Q: Which surface does this minibinder cover on its target, a nucleotidyl transferase domain-containing protein from the FCB group?

Target: MDAVILAAGAGTRLRPLTAQCPKCLVAIGATGTLLDHQIHSLAEAGVTRVCLVVGYLEHMVREHCGDGSRYGLDVTYVNNERWESTNSIYSLYLTLGDWGRQGTFLCNCDILCDARLPHRMTQMGGSCIAADTQRPRLAGEMNIRLDSEERVEAISKQLDPLTTQAVSAQIILLKPSDGDLVREEVERMVANDTLDTFPTAAYGPLVEQRRLSIADVTDLPWAEIDSVEEYDQACQTCAPLLERSRPV

Starting binder: MEINYYQEETKDKDGKLYLFFFFPYDVSEEEAKELFKKLVKEIKLDPEKLKVRILKFPGGLLFLATPLN

Modelled complex:
């Protein structure tokens, strides 16, 4: 099982926390950086290889993570030299040759989660996205609408929250054949100069074919960290829960 | 200034103040705490009325301070 973590951006909405380091290396909780928590959670779920897409202050990320031996897995790097002028879809595009033969997690660097979250996703038997069915669905969040068979019917920040059933935790696990569909769509989008969007725009073929389910992670600690307020809340709540459940 | 540090402030959408002080690891945590108190007083705030979180970032200590309610 492999993972891709998209970590190239400057994290401007998290400034001034990101004034001196890239977003993925902001310290959170008592024991590590945001990226450390993510990689540990993926490693505990059985991931053996992580591809980091880096850009802003990339030398700091390379120095910090090294070859991944500190996490008990292999870390490789892809440099998005266009991080200033492109969005995460282009970072994803740069990794299309590095996806795993048994499945691949695609992650943004701004999600803090318990190791049971990716582990549960591996138990679903198909491609799935982690989702919380009890959090308030707010305008502008990455919300999910489900069909009557609980497959993803739509996922977008533009959905009317009243029509939705879940909030995305923005971690997706792609089985190899579904990965092929997403890869083809990313290639098409980049060929059409669609470089200023998120990876979720490339999941359309899965959504249209009803090939994407949710993994309900409502009972697990997770947080998106995209503002100072979210950072402060995660330091008080999510990070202590993760640190308490982890072996020392 | 002999101690190279960084400070900034911001507010969230509701107007809640967040203060940031970053002290490179060439000062001890104890020195950073004393300097933090001095700097907060210089901007006319009471350090005892702030909730403070001290975080070990790459390259230094970050003090994240918010008003106590």

A: It lays a four-stranded sheet across a largely nonpolar patch formed by the target's P16 to A27 stretch and a helix bearing V228, Y231, D232 and C235. Binder F20 touches target P16, L17 and V228, binder Y18 lies against V228 and D232, and binder F57 meets L17, C21, V26 and A27. All structures and outcomes here are computed, with a model's score for the interface standing in for measurement.

Q: Each candidate is compared with the parent, the best design so far. How does E2K+K56Y+L64F fare?

A: It is predicted to boost binding greatly and becomes the parent. On strand 4, F64 keeps leucine's contacts with target Y231 and D232 and also reaches V228, so a broader ring plausibly covers this helix better. Binder L55 gains target A27 and I28, while K51 loses a hydrogen bond to target Q236. The other mutations make little contact, though their share cannot be separated.

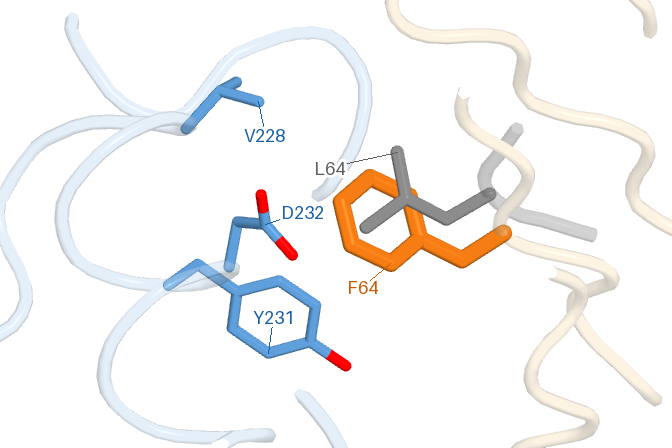
L64F beside target V228, Y231 and D232, with the old side chain gray, the new one orange and target residues blue. The close-ups each come from a single predicted structure, whose polar contacts are dashed; the description keeps to bonds found in a majority of the models.

Q: What about E8F+Y18F?

A: This is far inferior by the score, and no reliable pose emerges. The mutations remove E8's salt bridge to target R15 and the hydroxyl of Y18, a residue lying against target V228, E229 and D232. Either loss could matter.

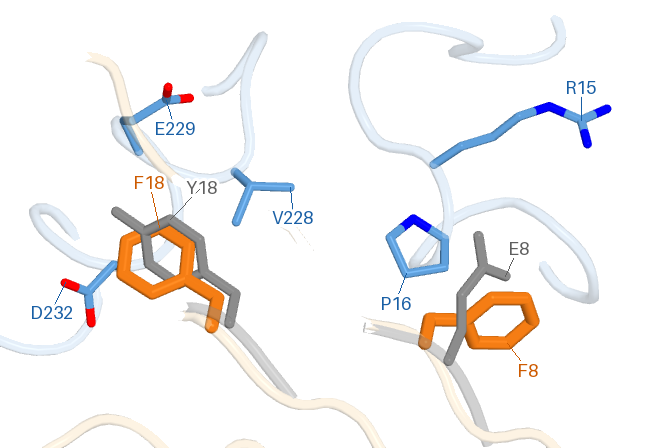
Y18F and E8F with target R15, P16, V228, E229 and D232.

Q: And E8D+R53L+T66S?

A: The candidate is superior by the score, and all three mutations carry forward. The shorter D8 gives up the salt bridge to target R15 but still touches P16. L53 trades arginine's backbone hydrogen bond to target C235, and its contact with Q236, for simple packing on C235, which may suit a nonpolar side chain. S66 has no steady partner, and binder T10 gains target V228.

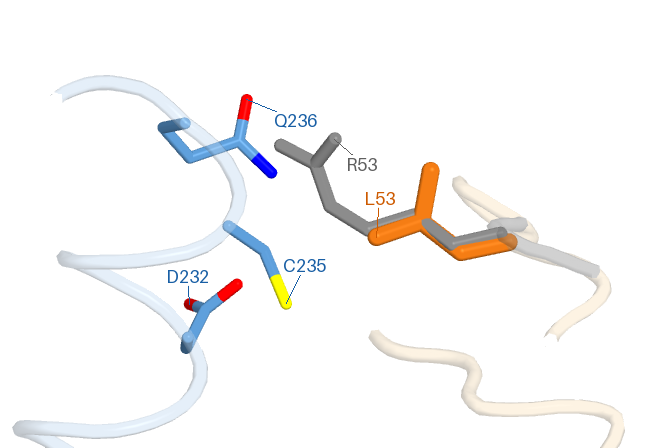
R53L near target D232, C235 and Q236.

Q: What does F22W+V40A+Y56Q do?

A: It is predicted to diminish binding. The larger W22 reaches target L17, but binder Y6 slips off target P16. Position 56 only grazes target A27 either way. V40, in the binder's helix, has no steady target contact, so any cost of shrinking it is presumably indirect.

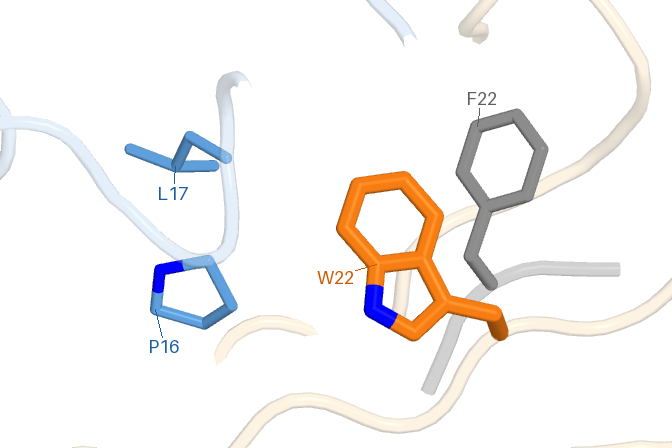
F22W with target P16 and L17.

Q: How does K38E+Y56Q+A65F compare?

A: It falls far below the parent by the score. Neither position 38 nor 65 engages the target, yet binder Y6 leaves target P16 and A19, and binder K16 loses a salt bridge to target D232, although S66 gains a hydrogen bond there. A bulky F65 might disturb the binder's own packing.

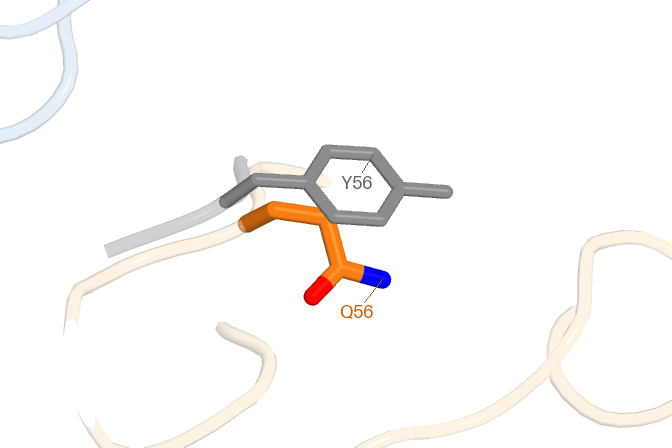
Y56Q, with no target residue close enough to draw.

Q: What happens with D12N+P24K+Y56Q?

A: The prediction is diminished binding. N12 replaces a like-charge encounter with target E229 by a hydrogen bond, which looks favorable, and position 24 stays off the interface. However, binder Y6 loses target P16 and A19, and L55 loses target A27. New contacts elsewhere apparently do not compensate.

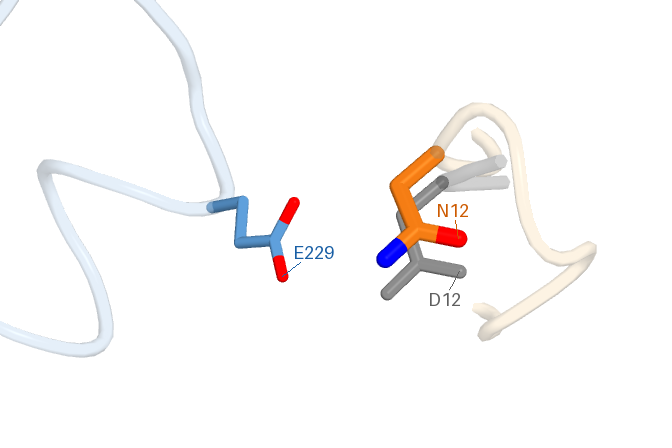
D12N beside target E229.

Q: And F22W+Y56Q on their own?

A: The score is essentially unchanged, and the parent stays. W22 and binder F57 gain target L17, while Y6 loses target P16 and A19 and P58 loses target T33. Since this pair is tolerated, V40A is the likely liability in the earlier candidate that contained both.

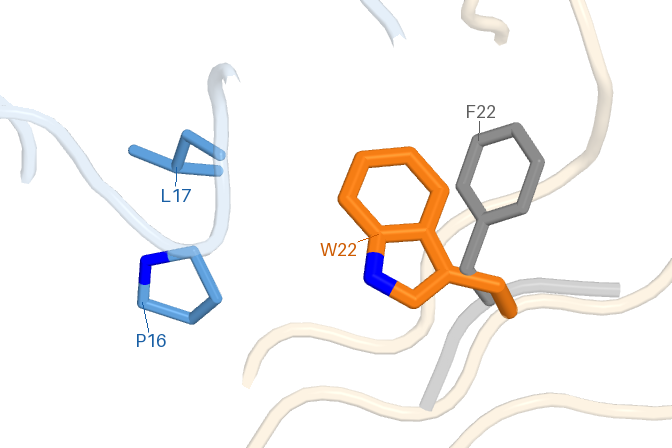
F22W next to target P16 and L17.

Q: What comes of L35S+F36A?

A: It is inferior by the score. Neither helix position holds onto the target, but removing large nonpolar side chains may loosen the support behind the sheet. Binder Y6 loses target P16 and K16 loses its bridge to target D232, even as binder M1 finds target M60 and E63.

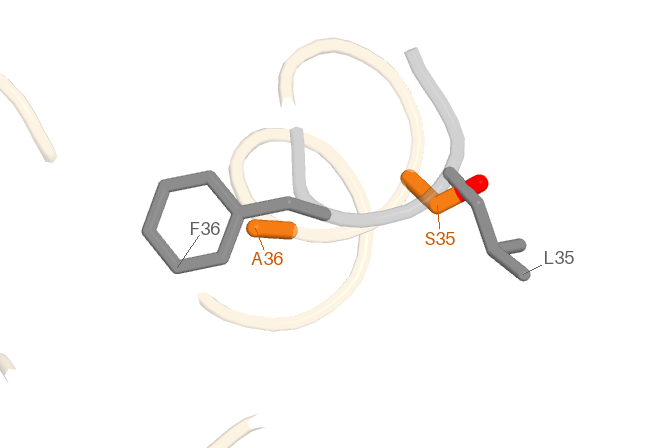
L35S and F36A, with no target residue near enough to show.

Q: What if D8E+F64L restores two starting residues?

A: That is predicted to diminish binding sharply. E8 recovers the salt bridge to target R15, but L64 touches only Y231, giving up V228 and D232. Binder T10, L53 and L55 also lose packing. This supports the value of the ring at 64, though the mutations are not tested separately.

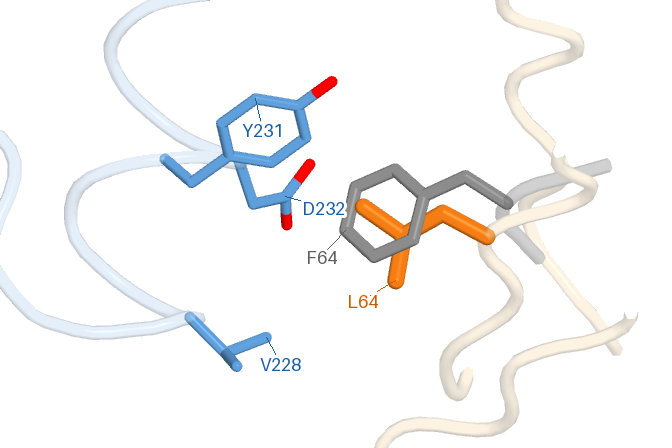
F64L with target V228, Y231 and D232.

Q: How about K16M+F20M+F64Y?

A: By the score it is much inferior, with no dependable pose. M16 cannot form lysine's salt bridge to target D232, M20 removes the ring resting on target P16, L17 and V228, and Y64 adds a hydroxyl at a closely packed site. The blame cannot be divided.

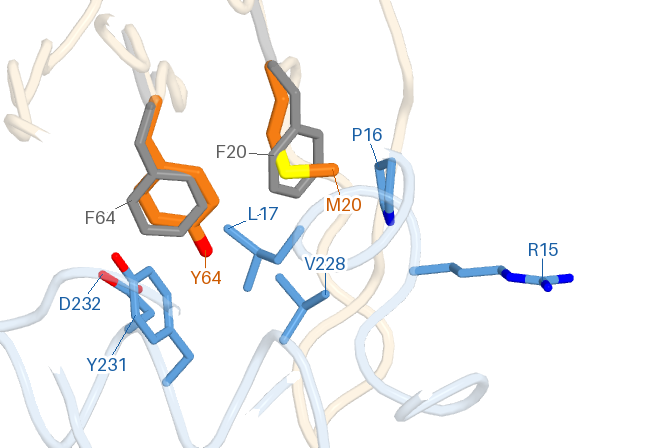
F20M and F64Y laid onto the parent's pose, with target R15, P16, L17, V228, Y231 and D232.

Q: Where does T10S+L53D+Y56R land?

A: A large drop in binding is predicted. Lacking threonine's methyl group, S10 only brushes target V228 and P16. D53 abandons target C235 and puts a negative charge near D232, probably a repulsive pairing. R56 still just skims target A27, while neighboring binder L55 loses A27 and I28.

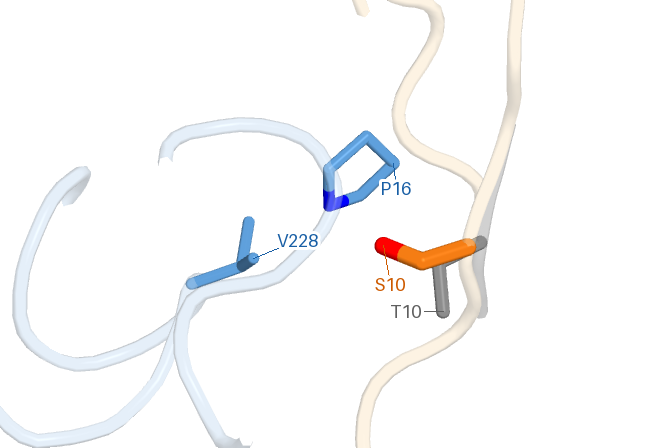
T10S beside target P16 and V228.

Q: What is the outcome for Y18Q+K51E?

A: It is far inferior by the score, and the model cannot place it confidently. Q18 lacks the ring that covers target V228 and D232. K51 has only glancing contact with target D232 and Q236, but reversing its charge near that acidic helix could also hurt.

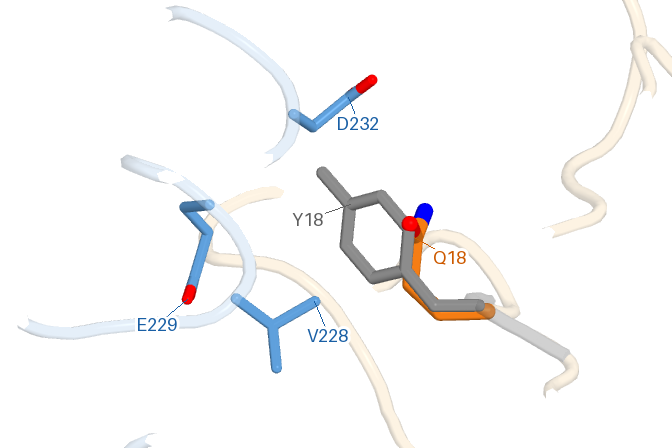
Y18Q laid onto the parent's pose, near target V228, E229 and D232.

Q: And K13I+F20L+P58K?

A: Predicted binding diminishes greatly, and the pose is uncertain. Position 20 again loses its ring, I13 removes a positive charge near target E229, and K58 replaces a rigid loop proline that rests on target L25 and T33. Any of these might contribute.

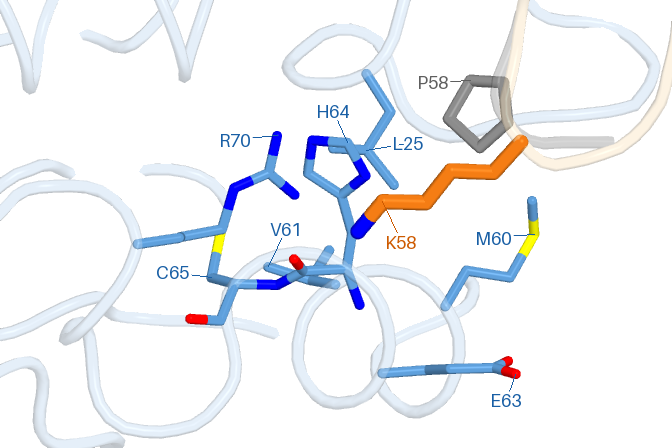
P58K laid onto the parent's pose, with target L25, M60, V61, E63, H64, C65 and R70.

Q: How does V27T+Y56Q do?

A: It comes out inferior by the score. Binder loop position 27 has no steady target contact with either side chain, and Q56 barely reaches the target. Binder Y6 loses target P16 and P58 loses target L25, but the mutated residues' own contacts do not explain the decline.

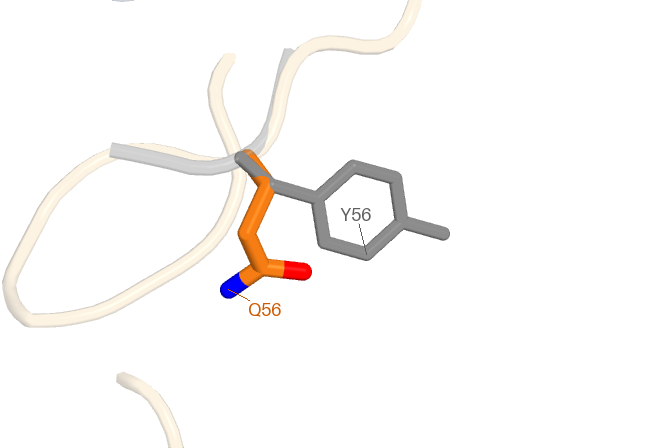
Y56Q, with no target residue within drawing range.

Q: What follows from L53A+L62I+F64M?

A: Binding is predicted to diminish markedly. A53 no longer reaches target C235, and M64 keeps Y231 and D232 but misses V228, so coverage of the target helix thins. I62, like leucine, only grazes target L17. Binder Y6's packing and K16's salt bridge disappear too.

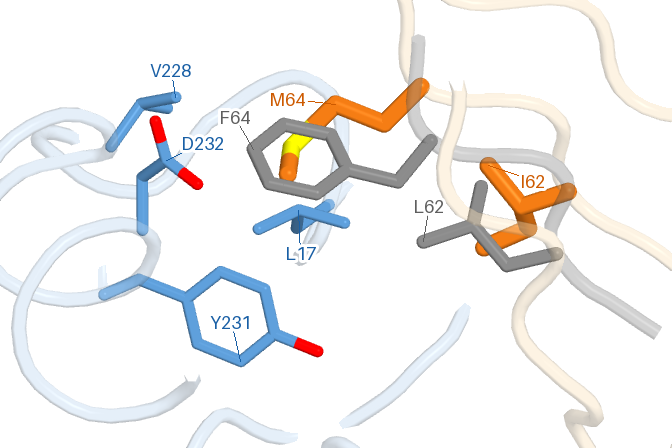
F64M and L62I with target L17, V228, Y231 and D232.

Q: What about Y18F+L53I+F64I?

A: It is heavily inferior by the score, with no trustworthy pose. All three positions face the target helix from V228 to C235. The replacements are nonpolar, which suggests that shape, or Y18's hydroxyl, matters beyond greasiness alone.

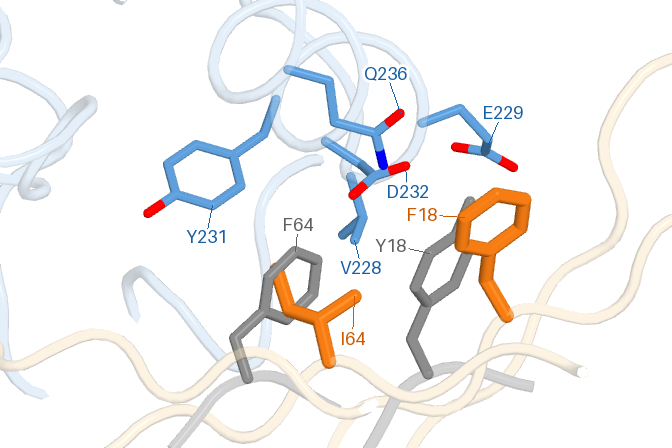
F64I and Y18F with target V228, E229, Y231, D232 and Q236.

Q: And F20V+F64D?

A: The mutations are predicted to diminish binding severely, leaving no convincing pose. Both rings that touch target V228 are gone. Valine is probably too small to span target P16, L17 and V228, and D64 would bring a negative charge toward D232.

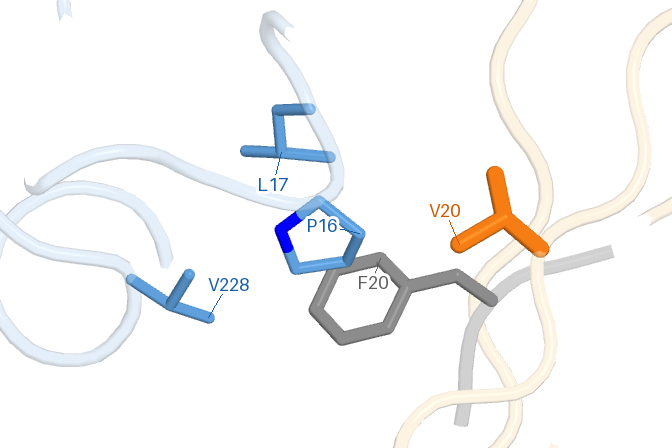
F20V with target P16, L17 and V228.

Q: What does K41R+G59F give?

A: It is predicted to boost binding and becomes the parent. Where glycine made no steady contact, F59 extends from a loop onto target Q20, C21 and M60, widening the covered surface. Position 41 stays off the interface, so the new ring is the likelier cause, though it is not tested alone.

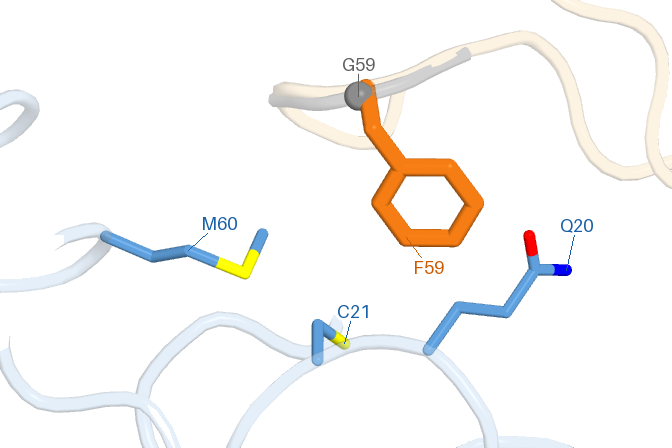
G59F with target Q20, C21 and M60.

Q: Which design is best overall?

A: That candidate, which carries E2K+E8D+K41R+R53L+K56Y+G59F+L64F+T66S. It is far superior to the start by the score, and its predicted interface is confident.

Final binder: MKINYYQDETKDKDGKLYLFFFFPYDVSEEEAKELFKKLVREIKLDPEKLKVLILYFPFGLLFFASPLN

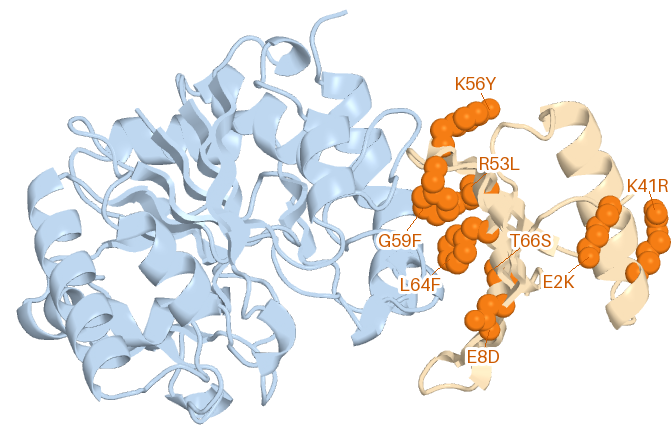
The final complex, with the target pale blue, the binder pale orange and side chains that differ from the start as orange spheres.

Q: So what does this target want from a binder?

A: The predictions favor broad aromatic coverage: binder F64 on target V228, Y231 and D232, Y18 on V228 and D232, and F20 on P16, L17 and V228. Further along, F57 covers target C21, V26 and A27, and F59 adds Q20, C21 and M60. Leucines suit binder position 53, against target C235, and position 55, against A27, I28 and Y231. At the rim, binder K13 pairs with target E229, and K16 and K51 with D232, whereas the salt bridge to target R15 appears dispensable.

The predictions argue against replacing the rings at 18, 20 and 64, adding acidic residues near target D232, or shrinking nonpolar residues in the binder's helix. Because the mutations come in groups, these preferences are inferences from combinations.